The starting design is a 76-residue helical minibinder against a bacterial VOC domain-containing protein. Its first helix lies across the target's strands and supplies most of the interface, while its third helix runs alongside and reaches the neighbouring loops. All structures and binding effects described here are computed, and none has been measured.

Target sequence: MFENSIMMATLPASDLERARRFWHDVLGLDPVRSDWGGDFYAVGGSGVLVYESQFAGTNKATALSIMTDDLDRDMAALRAKGVAFHDYDLPGLTTTDGVVDMDGERGAWFDDSEGNIIALAQPTRVTMDEARGMLSAAGA

Starting binder: SMKKIDRILLFLKFLNIVVILQSPDFSKEEKLFQMRKLLKELRYYRDEVPLEPSDRRFILEAISRIEAFYNWVASQ

In silico complex, binder last:
Amino acid sequence: MFENSIMMATLPASDLERARRFWHDVLGLDPVRSDWGGDFYAVGGSGVLVYESQFAGTNKATALSIMTDDLDRDMAALRAKGVAFHDYDLPGLTTTDGVVDMDGERGAWFDDSEGNIIALAQPTRVTMDEARGMLSAAGA
Amino acid sequence: SMKKIDRILLFLKFLNIVVILQSPDFSKEEKLFQMRKLLKELRYYRDEVPLEPSDRRFILEAISRIEAFYNWVASQ
């Protein structure tokens, strides 16, 4: 169906200016386009539109996932910017300094300024070039 | 066999289950339903897909953890 299509995520923000400061100061990203409809960020061959909505922070599931080539590096950089990672304590699963490890797959979660839950995970079976190629298959 | 991308995608689904389980905004029934969906997929891999030993270990660990979560939620 969507072989020649591009998908992008849309994230709600209750305060677009606060979200823009978070994306700039914490994530190190500036929008490639901004208008009355929000801020659009181009990230690694994908897109994220951050738009104004009173429902920002009401989704209590993961809103966005980031595949990273170095989880420890990115977590350290985010902590240096004041980000706190979620800790969970479930039967048979306790995070260690915000990290879940399942047979070498490692992941963590943080909130953006608007209450959206963002996951970070480092893949073990796919290089970033391979993952990026799969994301751009229809558009490349 | 398991495709290269499938392992990280399954792991991301597992991470989302963890988030859902800790949220007071999801009902017991919704939590159990989401876990059953992922368990069905994981059991398909266990039973129907020829897996390399490390991928089999990952699948079995994921099943074990989700089953423990399921039993815990169901008992509340």

Each variant is made from the best design so far, called the template, and compared with it. Residues belong to the binder unless marked as the target's.

I8->Q leaves predicted binding about unchanged. The isoleucine, in helix 1, rests against target M67 and P123, and glutamine reaches the same residues. A polar side chain of similar size does about as well, so hydrophobic contact here seems to add little. The starting design remains the template.

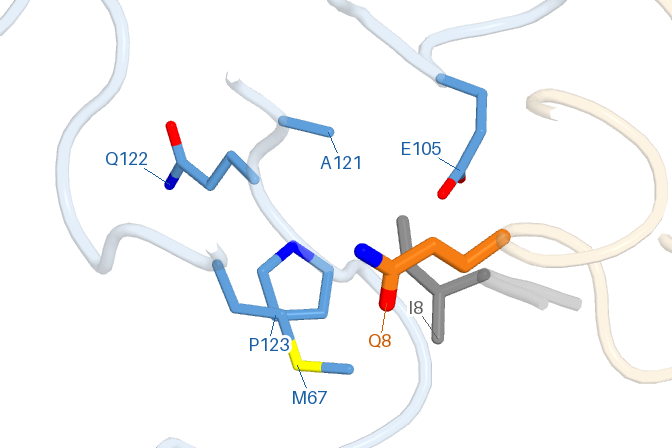
I8->Q, with the old side chain in gray, the new one in orange and target residues, including M67 and P123, in blue. These views use one predicted model apiece and draw its polar contacts as dashes; the description keeps to bonds found in a majority of the models.

S1->G also makes no real difference to predicted binding. Neither serine nor glycine has a lasting contact with the target from the tip of the chain, and the change is dropped.

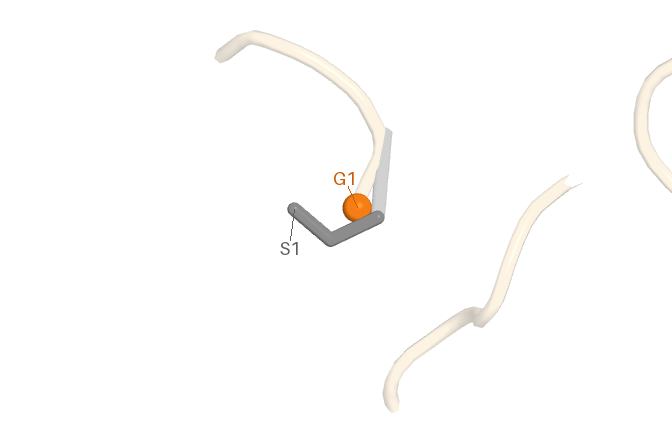
S1->G, with no target residue near enough to be drawn.

With F69->M, in helix 3, predicted binding is improved. Phenylalanine lies against target L90 and L93, whereas methionine meets target L90 and G92. Nearby, R65 gains a hydrogen bond to the backbone of target G92 and a contact with target M102. A side chain slimmer than the ring may let the helix settle better against this loop. This variant becomes the template.

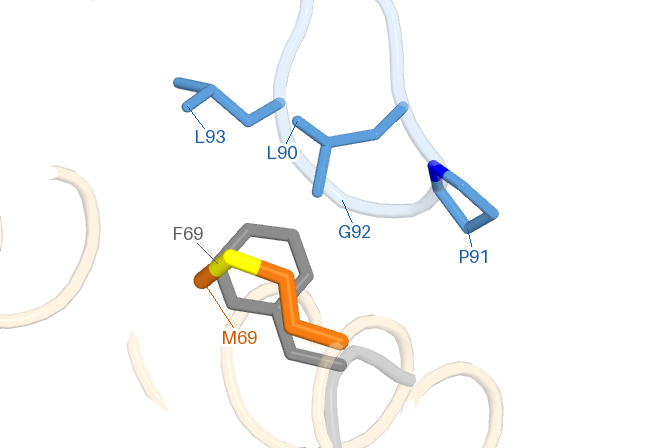
F69->M beside target L90, P91, G92 and L93.

Q22->A gives a better predicted binder and is carried forward. At the end of helix 1, alanine touches target Y88 just as glutamine does, while R65 loses its hydrogen bond to target G92. The contacts don't explain the gain, though a methyl group may be enough here, and alanine generally favors a helix.

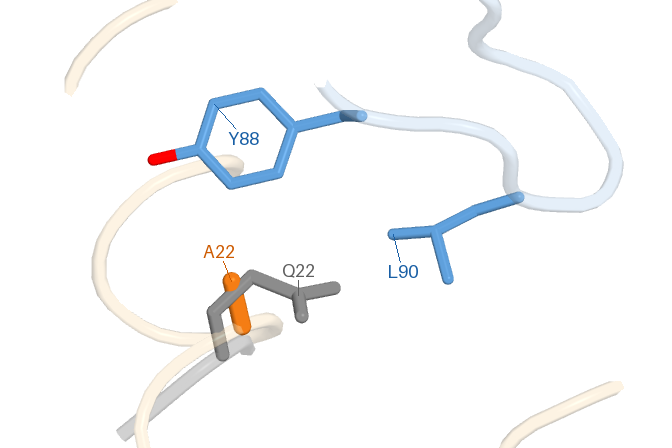
Q22->A next to target Y88 and L90.

The predicted effect of I20->A is neutral. This helix 1 isoleucine only grazes target A61, and alanine has no persistent contact, so there is probably little to lose. The template keeps I20.

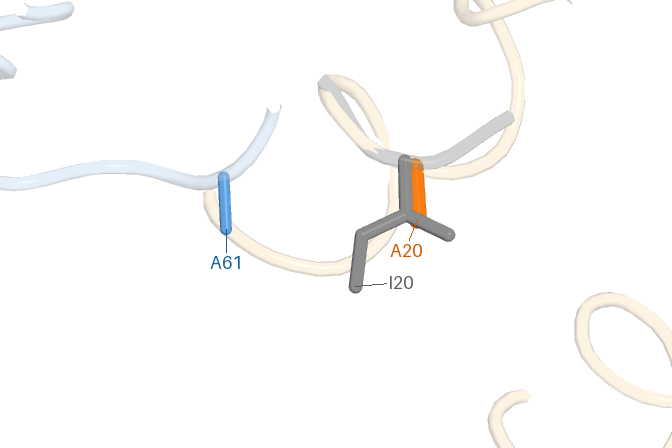
I20->A near target A61.

A62->F, in helix 3, is predicted to bind about as well as the template. Alanine already touches target M102, and the much larger ring finds no further partner. The bulk appears to be tolerated without being useful, so A62 stays.

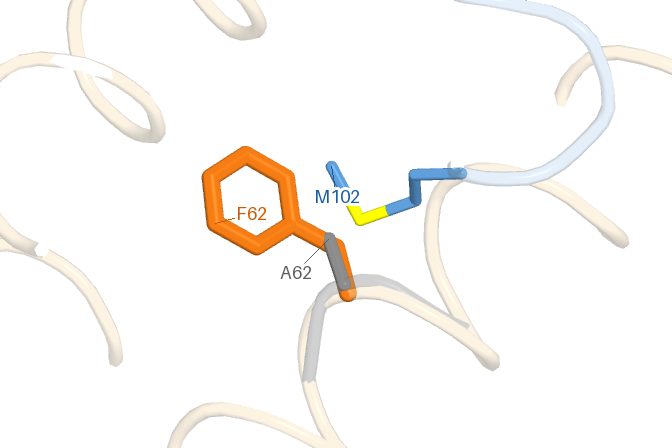
A62->F alongside target M102.

R7->K reduces predicted binding. From helix 1, arginine forms salt bridges with target D103 and E105 and a hydrogen bond to the backbone of target D103. Lysine still lies against target E105 and R125 but makes none of those polar links. Since the charge is the same, the reach and hydrogen-bonding geometry of the guanidinium group are probably what matter. R7 is retained.

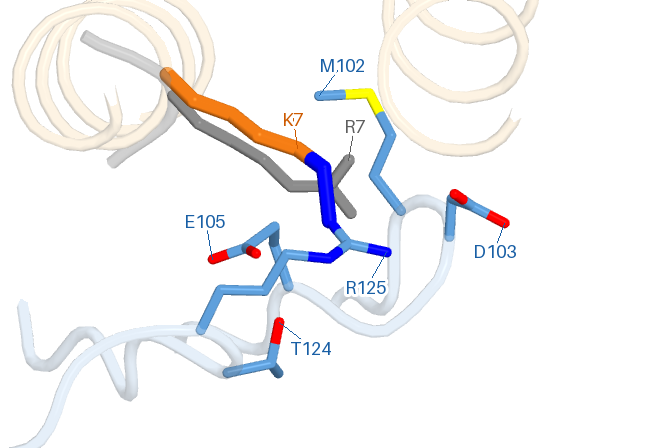
R7->K with target D103, E105 and R125.

L15->F is predicted to bind far worse. Leucine, in the middle of helix 1, sits against target W109 and has a backbone hydrogen bond with it. Phenylalanine touches target V100, R106 and G107 as well as W109, but that bond disappears, as do R7's hydrogen bond to target D103 and I8's contact with target P123. The ring likely props the helix out of position, so touching more of the target need not mean a better fit. The template keeps leucine.

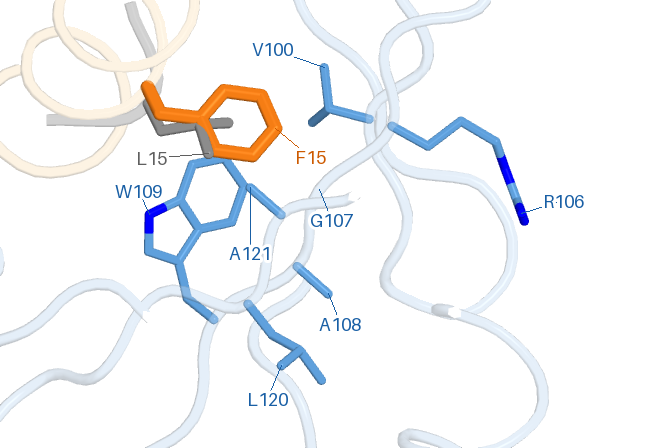
L15->F among target V100, R106, G107 and W109.

Combining F11->Y, V19->A, A22->G and F26->Y has a strongly negative predicted effect. Y11 keeps most of the phenylalanine's contacts and adds hydrogen bonds to the backbone of target V100, E105 and G107. A19 only skims the surface where valine fits against target A61, W109 and I117, and G22 hardly reaches target Y88. In the following loop, Y26 meets target K60 as before. Lost hydrophobic contact, a helix loosened by glycine or the cost of burying a hydroxyl could each contribute, and this variant can't separate them. None of the changes is kept.

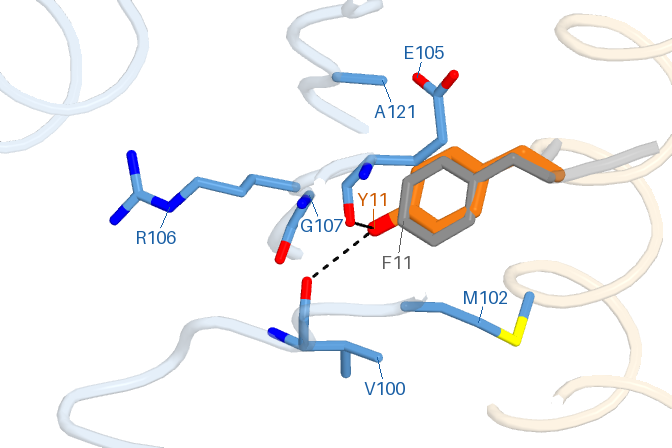
F11->Y surrounded by target V100, M102, E105, G107 and A121.

For I8->A, the predicted effect is positive. Alanine only brushes target M67, P123 and V126, where isoleucine presses against the first two, and further along the helix I20 comes into contact with target A61. Given that glutamine is neutral here, size seems to matter more than polarity, and a short side chain may let the helix seat more comfortably. A8 joins the template.

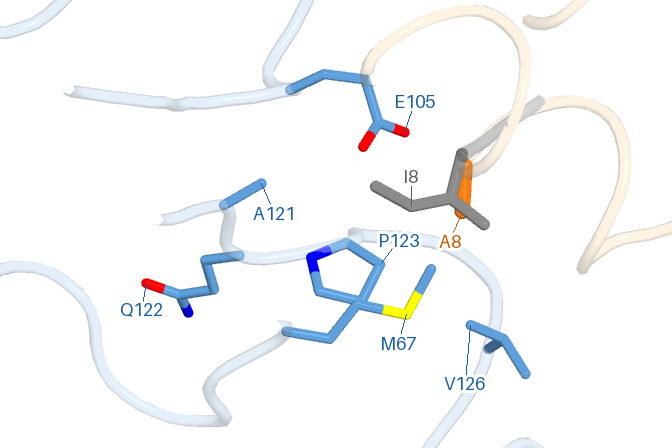
I8->A facing target M67, P123 and V126.

The variant carrying K4->H, F14->E, E61->D and R65->A is a much poorer predicted binder. In helix 1, H4 gains a hydrogen bond to the backbone of target R125 but lacks lysine's salt bridge to target E130. E14 puts a charge where phenylalanine lies against hydrophobic target L93 and M102, and holds only the latter. In helix 3, D61 loses the hydrogen bond to the backbone of target D103 while staying near its negative charge, and A65 loses the one to the backbone of target D101. No single change can be blamed, and the template stands.

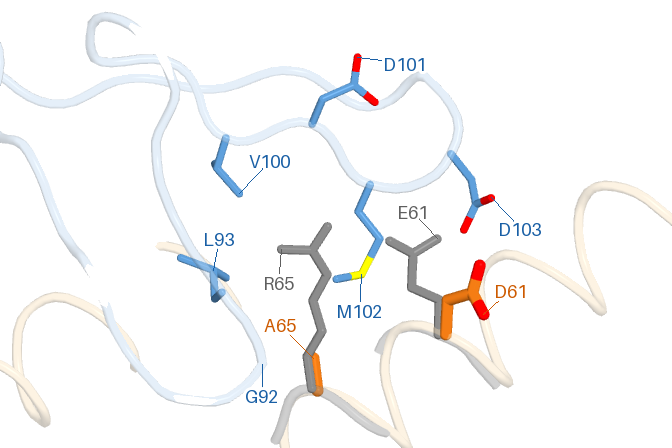
R65->A and E61->D with target G92, D101, M102 and D103.

Together, I5->E, I17->V, L21->V and M35->Q improve predicted binding. In helix 1, E5 keeps isoleucine's contact with target M134, position 17 stays off the interface, and V21 just reaches target L90. Position 35, in helix 2, has no stable target contact either way. Elsewhere, L9 picks up target M134 and D55 loses its salt bridge to target R125. These shifts offer no clear explanation, so the credit belongs to the group, and all four changes enter the template.

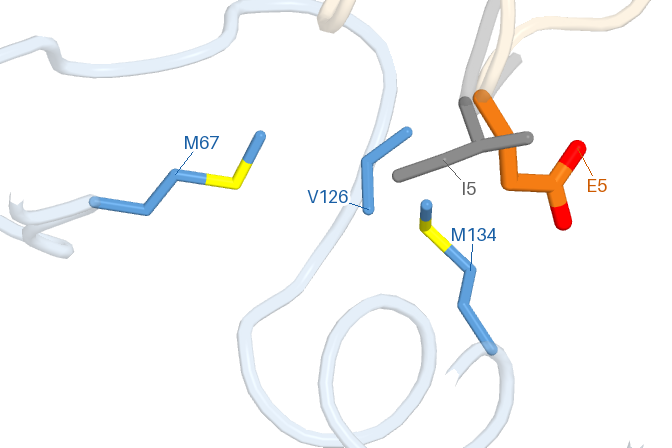
I5->E near target M67, V126 and M134.

R65->A on its own leaves predicted binding essentially unchanged. Arginine hydrogen-bonds to the backbone of target G92 and D101, while alanine makes only glancing contact with target P91, G92 and M102. Those bonds appear dispensable, which suggests that the earlier loss in the group containing R65->A involves its other changes, although the template differs. R65 stays.

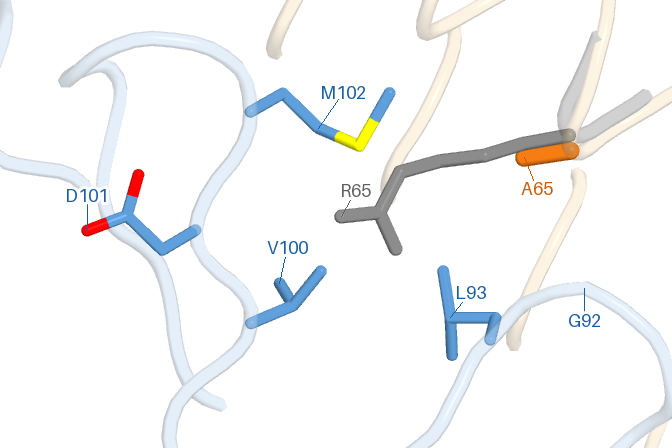
R65->A beside target G92, D101 and M102.

K4->W is predicted to bind worse. Tryptophan still leans on target R125 and V126 but gives up lysine's salt bridge to target E130. Along the helix, L9, L12 and L15 lose touch with target M134, M67 and G107, respectively. The missing charge pair and the added bulk may both play a part, and lysine is kept.

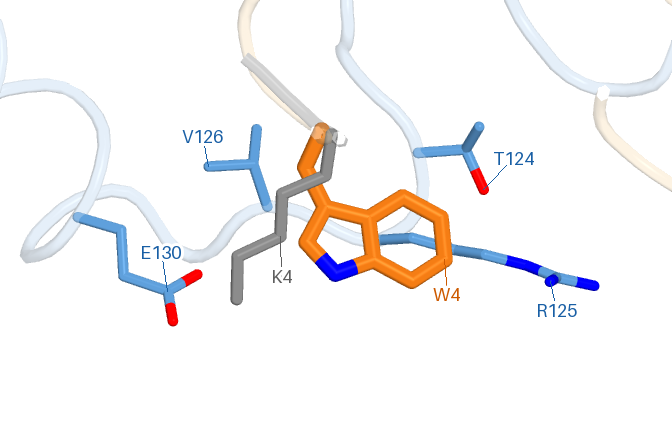
K4->W with target R125, V126 and E130.

V19->F makes a poorer predicted binder. Valine nestles against target A61, W109 and I117, and phenylalanine trades target A61 for H86. The hydrogen bonds from L15 to target W109 and from N16 to the side chain of target T62 are lost too. As at position 15, a ring seems too large to fit without disturbing its neighbours, so V19 remains.

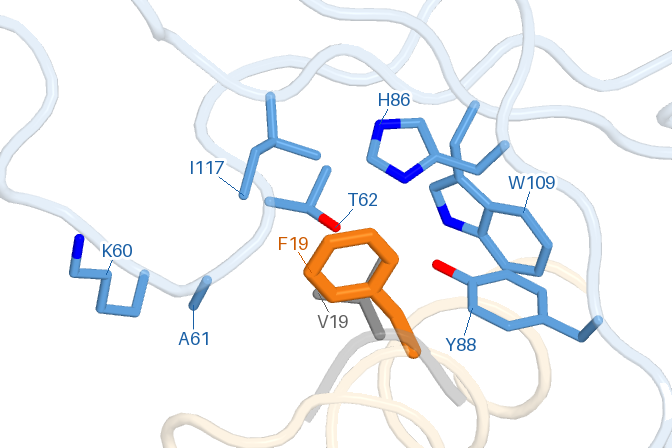
V19->F among target A61, H86, W109 and I117.

After M69->L, predicted binding is much the same. In this template, methionine has a backbone-to-backbone hydrogen bond with target P91, while leucine instead rests on target L90. Either aliphatic side chain seems to serve, which fits the idea that removing the original ring is what helps. M69 is retained.

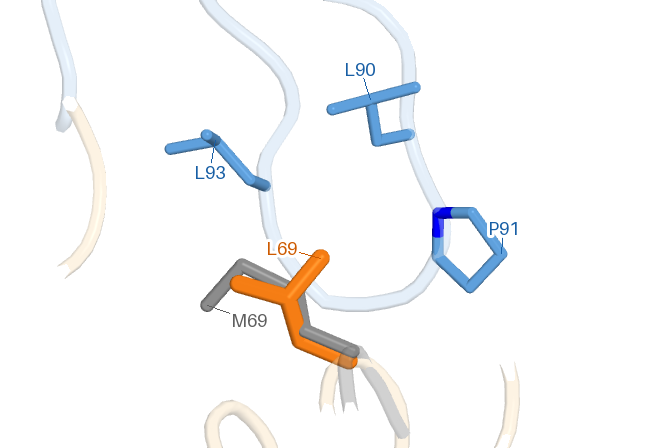
M69->L next to target L90, P91 and L93.

R65->S has no appreciable predicted effect. Serine keeps a hydrogen bond to the backbone of target G92 and loses the one to target D101. Like alanine, it suggests that this position needs neither length nor charge. The template is left as it is.

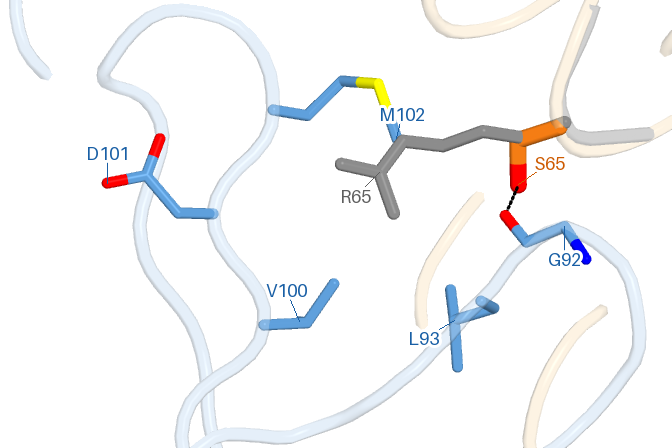
R65->S near target G92, L93 and D101.

The best design overall carries I5->E, I8->A, I17->V, L21->V, Q22->A, M35->Q and F69->M. It is predicted to bind far better than the start, and its interface is modelled with confidence.

Final binder: SMKKEDRALLFLKFLNVVVIVASPDFSKEEKLFQQRKLLKELRYYRDEVPLEPSDRRFILEAISRIEAMYNWVASQ

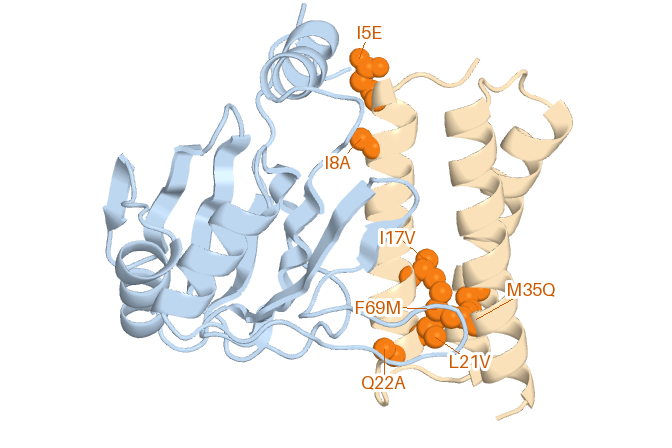
The whole final complex, with the target in pale blue, the binder in pale orange and the side chains that differ from the start as orange spheres.

Against this target, the predictions favor a closely fitted hydrophobic face on helix 1. F11 lies over target M102, G107 and A121, F14 covers target L93 and M102, and L15, V18 and V19 gather around target W109. The case for the two phenylalanines rests on contacts and grouped changes only. Polar anchors flank this face: arginine at 7 for target D103 and E105, lysine at 4 for target E130, and N16, which is not varied, for target T62. Helix 3 adds F58 against target M102 and W72 against target L90 and P91, both also untested.

The predictions prefer alanine at 8 and 22 and methionine or leucine at 69, while positions 1, 20, 62 and 65 tolerate the replacements tried. They argue against aromatic rings at 15 and 19, tryptophan at 4, and even the conservative swap to lysine at 7.